# Antibody contacts on a BlaI/MecI/CopY family regulator

The target is a Lachnospiraceae transcriptional regulator of the BlaI/MecI/CopY family, whose members typically act as DNA-binding repressors.

Target sequence: MNRKTLSPRQLQVMEILWEAKEGMTASAIVKSSPDLQINTVQASLRSLVAKKYVQVGDIVYSGTVLSRSYIPLVSREEYLEMSCRQLSRLSGPSLVFANFIQAEKNEALLDELEEMIQQRKKELKEGE

The binder is an antibody Fv with heavy (HC) and light (LC) variable domains, each numbered sequentially.

Starting design: VH: EVQLLESGGDLIQPGGSLRLSCAASGVFIFIYSMSWVRQAPGKGLEWVSIIDGKGNTEYADSVKGRFTISRDNSKNTLYLQMHSLRAEDTAVYYCARYLPRLGSDVWGKGTTVTVSS VL: DIVMTQSPSFLSASVGDRVTITCRASQGIHYYLAWYQQKPGKAPKLLIQAAITLLSGVPSRFSGSGSGTEFTLTISSLQPEDFATYYCQQVNEYPLTFGQGTKVEIK

The predicted pose of the binder on its target:
Amino acid sequence: MNRKTLSPRQLQVMEILWEAKEGMTASAIVKSSPDLQINTVQASLRSLVAKKYVQVGDIVYSGTVLSRSYIPLVSREEYLEMSCRQLSRLSGPSLVFANFIQAEKNEALLDELEEMIQQRKKELKEGE
Amino acid sequence: EVQLLESGGDLIQPGGSLRLSCAASGVFIFIYSMSWVRQAPGKGLEWVSIIDGKGNTEYADSVKGRFTISRDNSKNTLYLQMHSLRAEDTAVYYCARYLPRLGSDVWGKGTTVTVSS
Amino acid sequence: DIVMTQSPSFLSASVGDRVTITCRASQGIHYYLAWYQQKPGKAPKLLIQAAITLLSGVPSRFSGSGSGTEFTLTISSLQPEDFATYYCQQVNEYPLTFGQGTKVEIK
């Protein structure tokens, strides 16, 4: 069981924070995506702080109002590794990859993945 | 549990070359930013170099042009190729996993490089 | 380059004392500061991320505070195992510079 699993909305907020060059206010997070609303973002941030994914940072101006900024405590890489381990443990890596490939509609992404696989195979042939 | 193990430290004359290795287990290093940090005898920590998951590199000014960070993903191993070594490069060299904006949470035991005439 | 200055460089204290180490950045680094503990002959150990957040397994007697240019590491009740050198590191921008260290000796 992984009690640190994020909802899709919480993960959307984390993606915004990971892309940012510095901490962001709830208002700034809302402005970065048209499908987010302030109440939803604030609820997500409260949950992310409780789960220790996010820390409250500086108090900064948001327009003319002082607001809390938020910074991530879990890197994108850490979250990715944790998620991949959990899926691999439950299903095995071959099944995870097969389902991903069958569902993926973006040909450019599939071409990129093929290139990564070929590079890895080349590395294995060159030795250990 | 994530483990890093450095090797390749040696006694070498000024102007010489060495390659340090850092073998990783319990983690795929190609996902993470990986760094080298050194510590001269009786001195503090000095950041040396970093390679991120996309292969971008950065170097401290003191080693730029002389050191090259790289990795071999098939062996899950980080490297530091050092050329034109100087006395001031004498240090214990640590490899570390760097979490962007958060710090280095996993460290190896270090490998000692001594540059003396 | 951002210069990180720790004070004091050297500190001698008794078991049970409250110890405070300060770290000053030459320019603002927001909350992007890490604290490390290094015992003799060992690799550094990360204690605190983002200026104030303790890593899992770090004793609660350790705390961090500050933002911008001024930061502190506090040990509320010094224990014998806290004999070590402590480093701050700014993680805002490359090069990722360390403070010069604070050596804490137990009387």
């Amino acid at each position: 069981m992984n009690r640190k699993t994020l909802s899709p909305r919480q993960l959307q907020v984390m993606e915004i924070l990971w892309e940012a060059k510095e901490g962001m206010t709830a208002s700034a997070i809302v402005k970065s995506s048209p499908d987010l609303q302030i109440n939803t973002v604030q609820a997500s941030l409260r949950s992310l702080v409780a789960k220790k994914y996010v820390q409250v940072g500086d108090i900064v101006y948001s327009g003319t109002v002082l607001s809390r900024s938020y910074i991530p405590l879990v890197s994108r890489e850490e979250y990715l590794e944790m998620s991949c381990r959990q899926l691999s443990r439950l299903s095995g890596p071959s099944l995870v990859f097969a389902n991903f490939i069958q569902a993926e509609k973006n040909e450019a992404l599939l071409d990129e993945l093929e290139e990564m696989i070929q590079q890895r195979k080349k590395e294995l042939k060159e030795g250990e | 549990e994530v483990q890093l193990l450095e090797s390749g430290g040696d006694l070498i004359q000024p102007g010489g070359s060495l390659r340090l290795s850092c073998a990783a287990s319990g983690v795929f290093i190609f996902i993470y930013s990986m760094s080298w940090v050194r510590q001269a005898p009786g001195k503090g920590l000095e950041w040396v170099s970093i390679i991120d998951g996309k292969g971008n590199t950065e170097y401290a000014d003191s080693v730029k042009g002389r050191f090259t960070i790289s990795r071999d993903n098939s062996k899950n191993t980080l490297y530091l190729q050092m050329h034109s070594l100087r006395a001031e490069d004498t240090a214990v060299y640590y490899c570390a996993r760097y979490l962007p904006r958060l710090g280095s949470d996993v460290w190896g035991k270090g490998t000692t490089v001594t540059v003396s005439s | 380059d951002i210069v990180m200055t720790q004070s004091p460089s050297f500190l001698s204290a008794s078991v049970g004392d409250r110890v405070t180490i300060t770290c000053r950045a030459s320019q603002g680094i927001h909350y992007y500061l890490a604290w490390y503990q290094q015992k003799p002959g060992k690799a550094p150990k990360l204690l605190i991320q983002a200026a104030i957040t303790l890593l899992s397994g770090v004793p609660s007697r350790f705390s961090g505070s500050g933002s911008g240019t001024e930061f502190t590491l506090t040990i509320s009740s010094l224990q014998p195992e806290d004999f070590a050198t402590y480093y701050c590191q700014q993680v805002n921008e490359y090069p990722l510079t360390f403070g010069q260290g604070t050596k804490v000796e137990i009387k």

The site spans an acidic helix (Glu77, Glu78, Glu81), strands carrying Gln55 to Asp58 and Ile71, and loops around Lys21 and Leu73. All structures and binding effects described here are computed, and none is measured. Each variant is compared with the parent, the best design up to that point. Residues marked HC or LC belong to the antibody, and unmarked ones to the target.

## CDR-L2 and the acidic helix

The first variant combines LC I52T and LC T53S. LC Ile52 rests against Gln55, while LC Thr53 hydrogen-bonds to Gln55 and contacts Leu73. The pair is predicted to be tolerated, with no real gain, and the parent stays. LC Thr52 takes over the bond to Gln55 and LC Ser53 retains Leu73, so one hydroxyl may simply stand in for another.

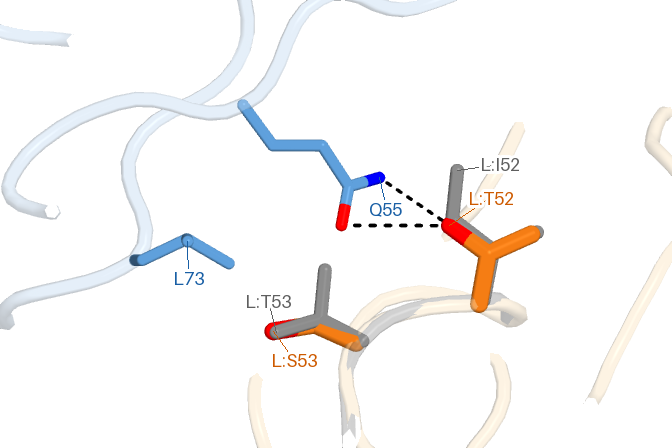
LC I52T and T53S beside Gln55 and Leu73, overlaid on the new pose, with old side chains gray, new ones orange and target residues blue. Here and below, any dashes link polar atoms that lie close in one sampled model; the text counts only contacts that most of the models share.

HC R97D replaces an arginine salt-bridged to Glu81, and LC T53V removes the hydroxyl bonded to Gln55. This variant is a poorer predicted binder and has no reliable docking geometry. Placing a carboxylate near the acidic helix is a plausible cause, although the two edits cannot be separated.

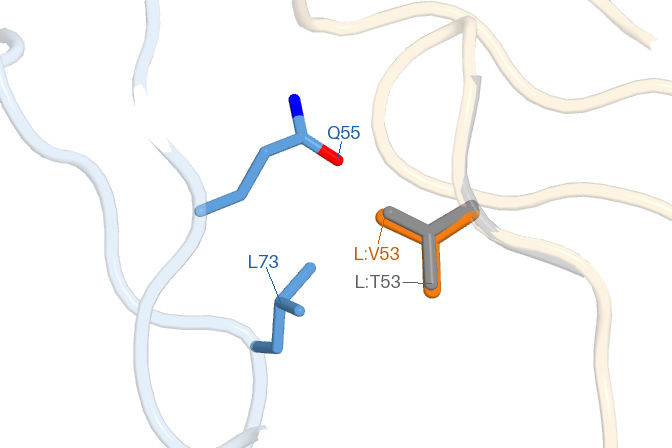
LC T53V near Gln55 and Leu73, superposed on the parent's pose.

In CDR-H1, HC V27S alters a valine that grazes Glu81, and HC I31N an isoleucine lying against Glu77. The score is essentially unchanged, and the parent is kept. HC Ser27 gains a hydrogen bond to Glu81, perhaps offsetting looser packing: HC Asn31 only brushes Glu77, and HC Tyr32 no longer packs against Glu81.

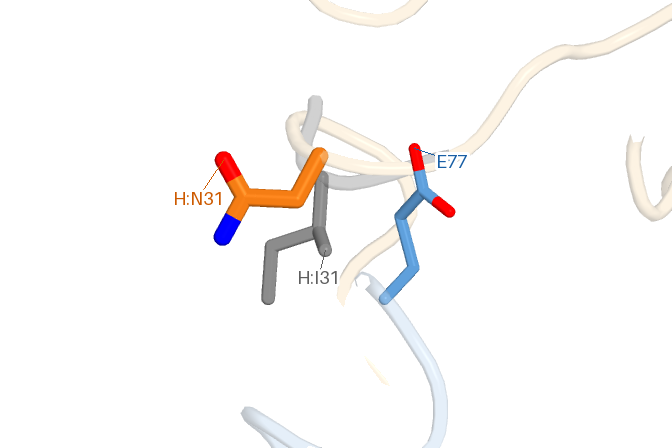
HC I31N beside Glu77, overlaid on the new pose.

HC G26A and HC L99A come next. The glycine's backbone bonds to Arg85, and the leucine leans on Glu78. Together they are predicted to be damaging, and the complex becomes uncertain. Alanine may restrict the backbone at the first position or be too short to cover Glu78 at the second.

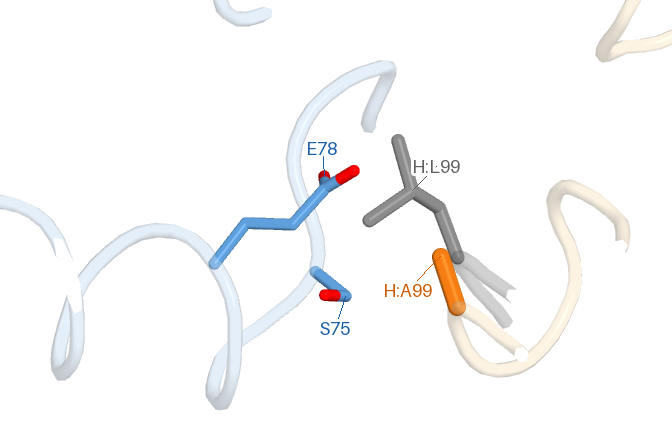
HC L99A with Ser75 and Glu78.

## CDR-H3 and the flanking loops

HC Leu102 meets Leu73, and LC Ile52 meets Gln55. Combining HC L102M with LC I52A gives a variant that is inferior by the score. No dependable model emerges, so a cost from methionine's flexibility or alanine's smaller surface remains conjecture.

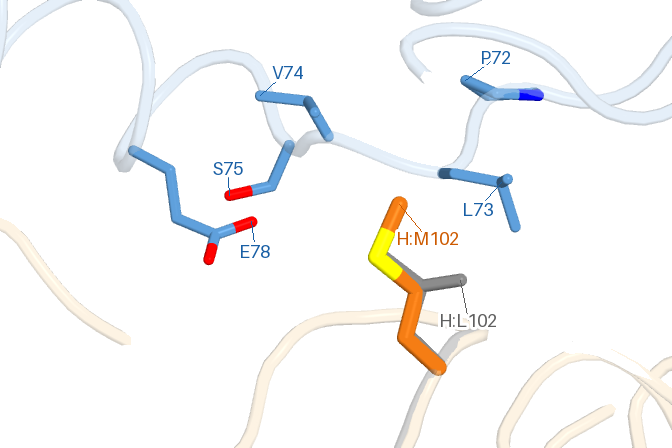
HC L102M near Pro72 to Ser75 and Glu78, superposed on the parent's pose.

HC F28N changes a residue with no stable target contact, while HC R101S shortens an arginine that lies along Lys21 and bonds to its backbone. The result is a poorer predicted binder with unresolved placement. Serine probably cannot reach that backbone, though the loss of the aromatic ring may also matter.

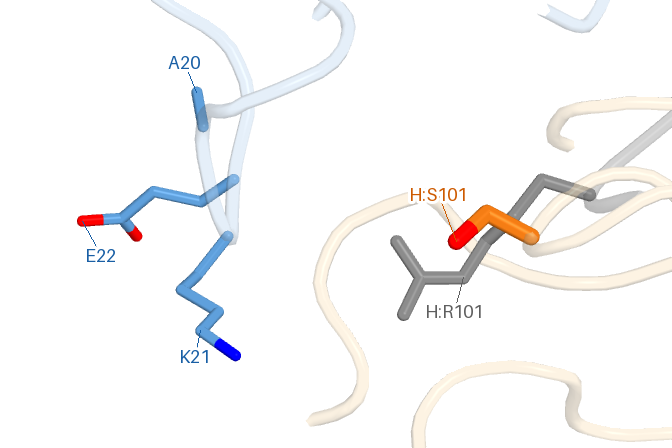
HC R101S with Ala20, Lys21 and Glu22.

Two arginines enter with HC V27R and LC I52R, replacing the valine at the edge of Glu81 and the isoleucine against Gln55. This variant is far superior by the score and becomes the parent. Both arginines make only glancing contacts, HC Arg27 with Ser88 and LC Arg52 with Gln55 and Val56. However, HC Phe28 now lies against Glu81, Cys84 and Arg85, while HC Arg97 loses its salt bridge. The gain may reflect this new aromatic packing, or added positive charge near an acidic site, and neither edit can be credited alone.

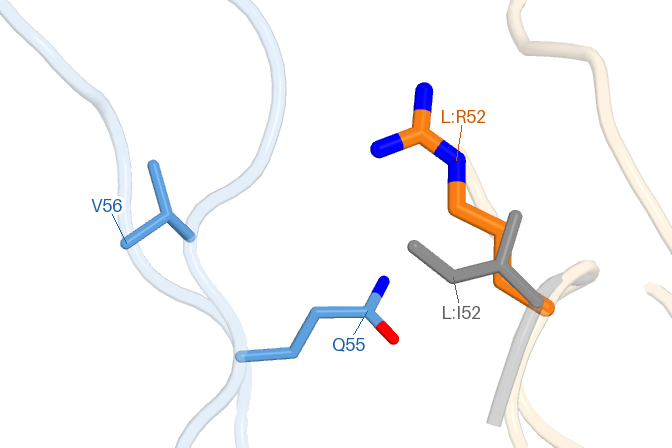
LC I52R beside Gln55 and Val56.

HC L99R and HC L102E place charges where leucines cover Glu78 and the stretch from Leu73 to Ser75, respectively. The combination is predicted to be severely damaging and yields no trustworthy complex. A glutamate seems ill suited to a partly hydrophobic patch close to Glu78.

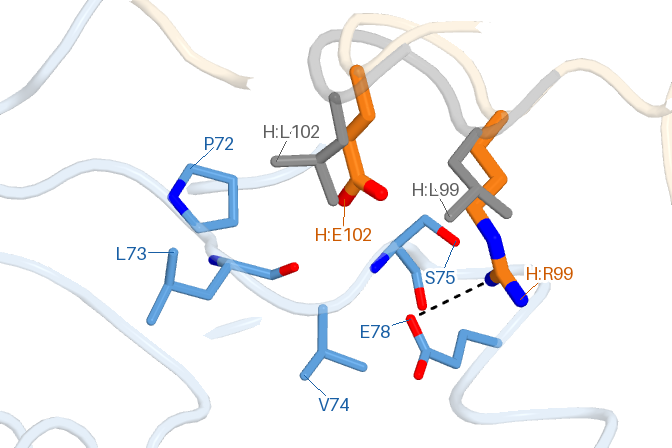
HC L99R and L102E with Pro72 to Ser75 and Glu78.

The leucine spanning Leu73 to Ser75 changes again in HC L102R, paired with HC S33K at a position without steady contact. The variant is inferior by the score. HC Arg102 bonds to the backbones of Pro72 and Leu73 but keeps its packing only at Leu73. HC Lys33 scarcely reaches Glu77, and LC Ala50 loses its backbone bond to Gln55. The new hydrogen bonds apparently do not repay these losses.

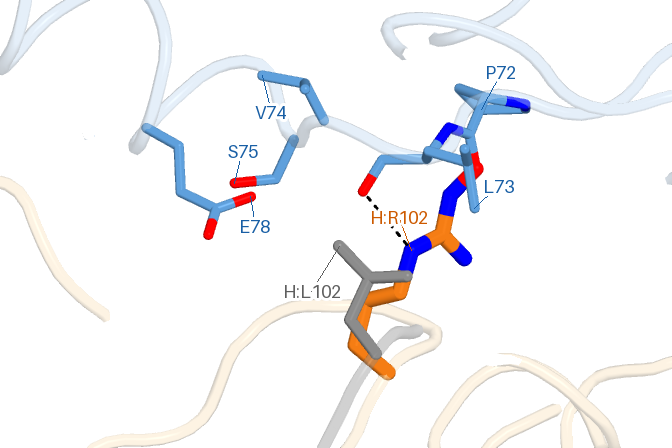
HC L102R with Pro72 to Ser75 and Glu78.

HC L99R returns at the leucine on Glu78, now with LC H30N, which replaces a histidine that touches and hydrogen-bonds to Glu22. Predicted binding is about level, so neither edit is adopted. HC Arg99 keeps the packing on Glu78 and adds a salt bridge, and LC Gln49 bonds to the Leu73 backbone, but LC Asn30 only skims Lys21 and Glu22. Gains and losses may cancel. Since arginine can be accommodated here, HC L102E is the likelier cause of the earlier pair's large decline.

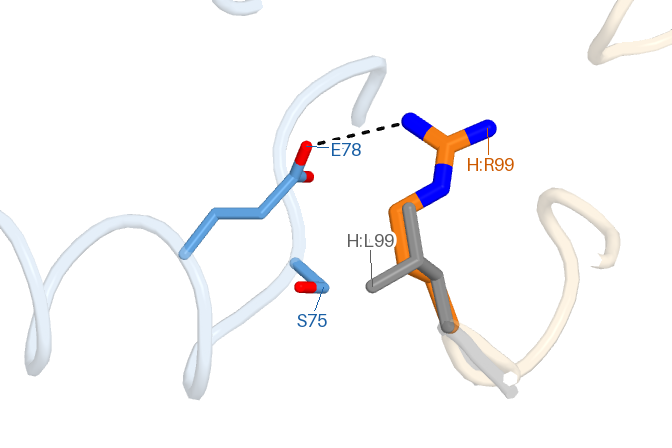
HC L99R with Ser75 and Glu78.

## Tyrosines and arginines across both chains

HC R97Y replaces an arginine now only marginally touching Glu81, and LC Y32K a tyrosine resting on Glu22. This is a much poorer predicted binder, with no well-defined pose. Lysine might be expected to suit Glu22, but the ring's shape may matter more, or the loss of positive charge near Glu81 may dominate.

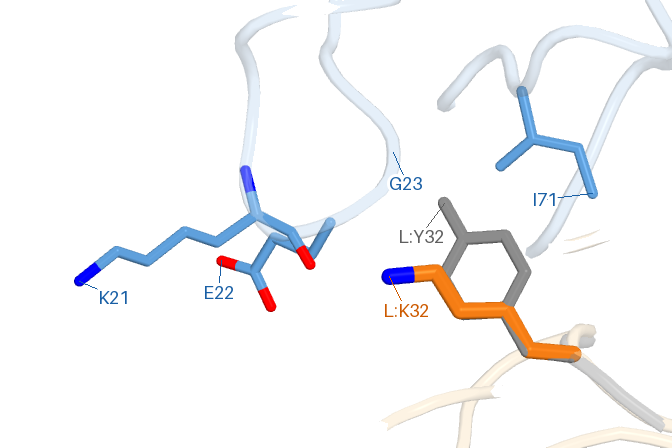
LC Y32K near Lys21, Glu22, Gly23 and Ile71, superposed on the parent's pose.

HC Tyr32 contacts Glu77, Glu78 and Glu81 and hydrogen-bonds to the last, whereas LC Arg52 lightly touches Gln55 and Val56. With HC Y32D and LC R52H, the variant is markedly inferior by the score and cannot be placed reliably. An aspartate among three glutamates is probably repelled, and histidine also gives up most of the arginine's charge.

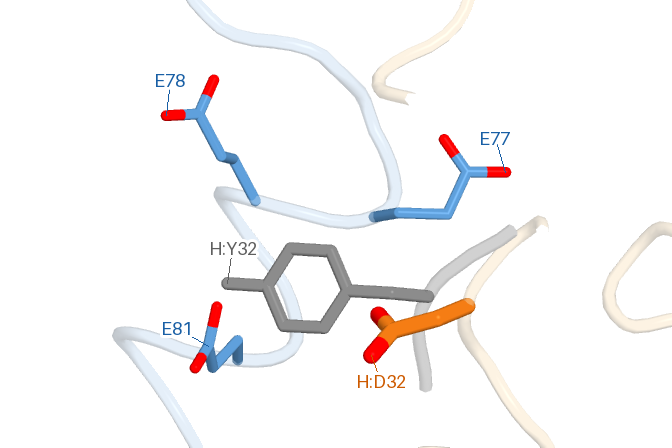
HC Y32D facing Glu77, Glu78 and Glu81.

HC R101G removes a side chain that lies along Lys21 and bonds to the Ala20 and Lys21 backbones. LC R52I restores the original residue in place of the arginine skirting Gln55 and Val56. The pair is predicted to be strongly damaging. HC Gly101 makes no lasting contact, LC Ile52 again rests on Gln55, and LC His30 loses its bond to Glu22. A weaker hold on the Lys21 loop is a likely contributor, despite new contacts from HC Lys54 to Glu112 and Glu115.

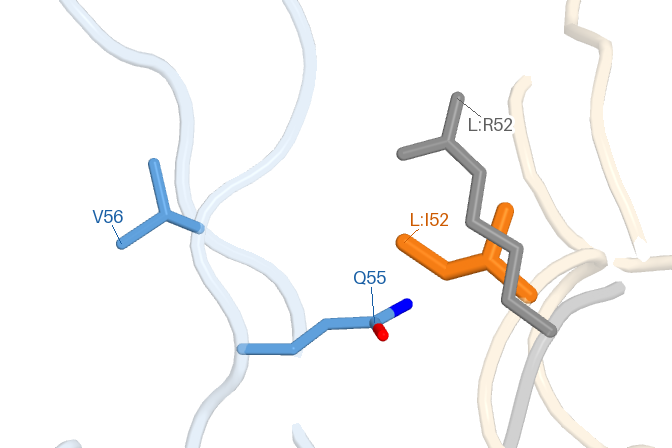
LC R52I beside Gln55 and Val56.

LC Y31Q replaces a tyrosine that covers Gly57, Asp58 and Ile71 and bonds to both the side chain and backbone of Asp58. It comes with LC S56N, which has no steady target contact. This variant is a better predicted binder, and both edits carry forward. LC Gln31 keeps a bond to Asp58 and packing on Ile71, LC Asn56 stays unengaged, and LC His30 loses its bond to Glu22. These sparser contacts do not explain the improvement.

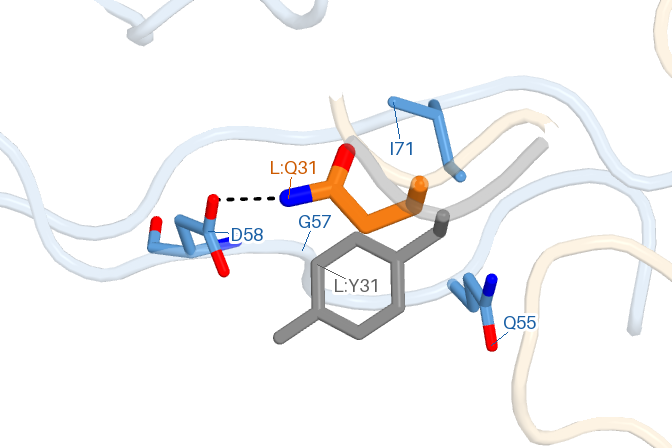
LC Y31Q with Gln55, Gly57, Asp58 and Ile71.

## Light-chain loops and the helix face

HC P100L and LC H30L substitute leucines for a proline against Glu77 and a histidine against Glu22. The variant proves inferior by the score. LC Leu30 still meets Glu22, but HC Leu100 disengages, HC Leu102 leaves Ser75, and LC Tyr32 leaves Glu22. LC Gln31 shifts toward Gly57 and the Asp58 backbone. Proline may help hold CDR-H3 in shape, though its effect is not isolated.

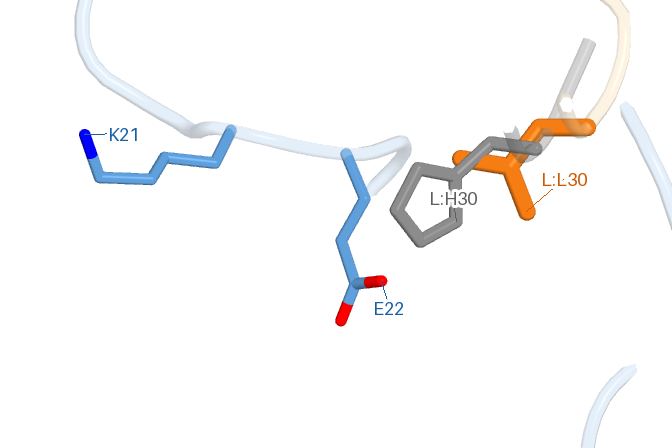
LC H30L beside Lys21 and Glu22.

LC T53S revisits the threonine that bonds to Gln55 and touches Leu73, this time with LC N92Y at an asparagine grazing Lys21. The pair is predicted to be advantageous and enters the parent. LC Ser53 retains Leu73, while LC Tyr92 only brushes Lys21 and Glu22. LC Gln31 moves its hydrogen bond from Asp58 to Gln55 and gains Gly57, LC His30 bonds to Asp58, and HC Arg101 loses part of its hold on Ala20 and Lys21. The benefit may lie in this rearranged network. As in the first variant, another residue takes over Gln55 when serine is present.

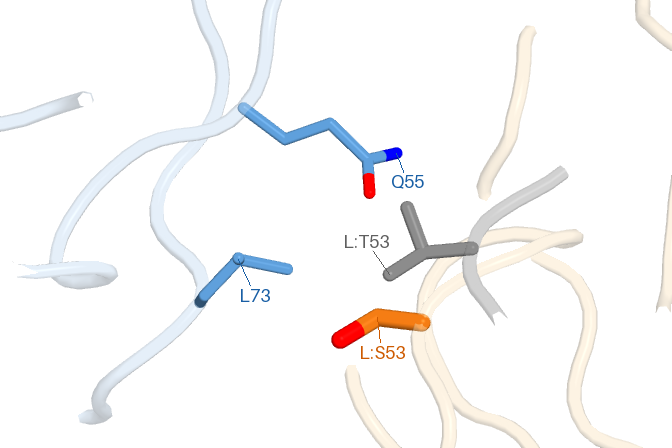
LC T53S with Gln55 and Leu73.

HC R27W replaces an arginine that now lacks stable contact, and HC Y32F removes the hydroxyl from the tyrosine spanning the three helix glutamates. A poorer predicted binder results. HC Phe32 loses the Glu81 hydrogen bond and the Glu78 contact, HC Trp27 merely skims Glu81 and Arg85, and HC Phe28 leaves the helix. These losses probably outweigh new contacts with Arg85, Glu112 and Glu115.

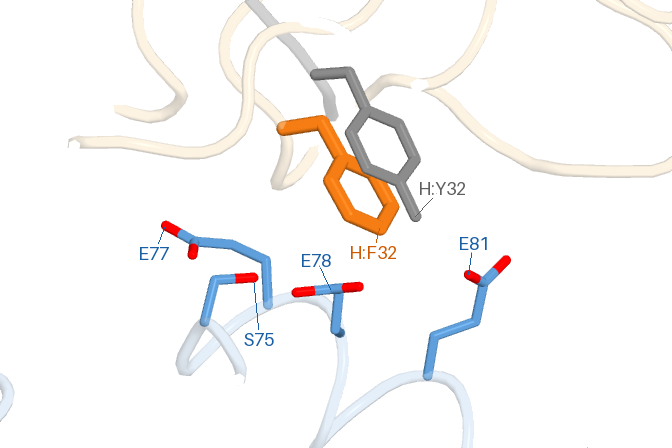
HC Y32F with Ser75, Glu77, Glu78 and Glu81.

## The assembled interface

The best design carries HC V27R and LC Y31Q, I52R, T53S, S56N and N92Y. It is a far better predicted binder than the start, and its interface is modelled with confidence.

Final design: VH: EVQLLESGGDLIQPGGSLRLSCAASGRFIFIYSMSWVRQAPGKGLEWVSIIDGKGNTEYADSVKGRFTISRDNSKNTLYLQMHSLRAEDTAVYYCARYLPRLGSDVWGKGTTVTVSS VL: DIVMTQSPSFLSASVGDRVTITCRASQGIHQYLAWYQQKPGKAPKLLIQAARSLLNGVPSRFSGSGSGTEFTLTISSLQPEDFATYYCQQVYEYPLTFGQGTKVEIK

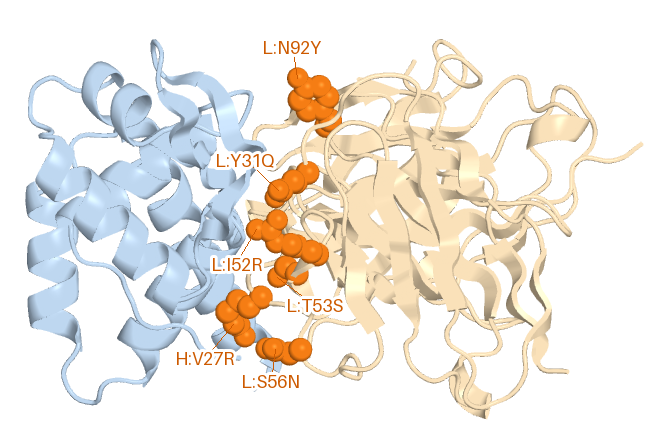
The final complex, with the target pale blue, the binder pale orange and side chains that differ from the start as orange spheres.

Because every variant pairs two edits, preferences at single positions are inferences. On the acidic helix, the predictions favor rings and nonpolar side chains backed by hydrogen-bond donors. HC Phe28 covers Glu81, Cys84 and Arg85, HC Ile31 and Pro100 meet Glu77, and HC Tyr32 and Arg97 bond to Glu81, the salt bridge being present again in the final model. Glu78 accepts a sizeable side chain at HC position 99, either leucine or arginine.

In the loops, the models favor HC Leu102 across Leu73 to Ser75, the long reach of HC Arg101 to the Lys21 backbone, and the LC Tyr32 ring against Glu22 and Ile71. The strands suit polar partners, with LC His30 and Ser67 at Asp58, LC Gln31 and the LC Ala50 backbone at Gln55, and LC Arg52 at the Val56 backbone. LC Ser53 suffices beside Leu73.

The predictions argue against acidic residues at HC positions 32, 97 and 102, against shortening HC Arg101, and against trading established packing for extra hydrogen bonds. They favor keeping HC Arg27 and LC Arg52, which arrive together with the largest predicted gain, although positive charge added elsewhere is not reliably helpful.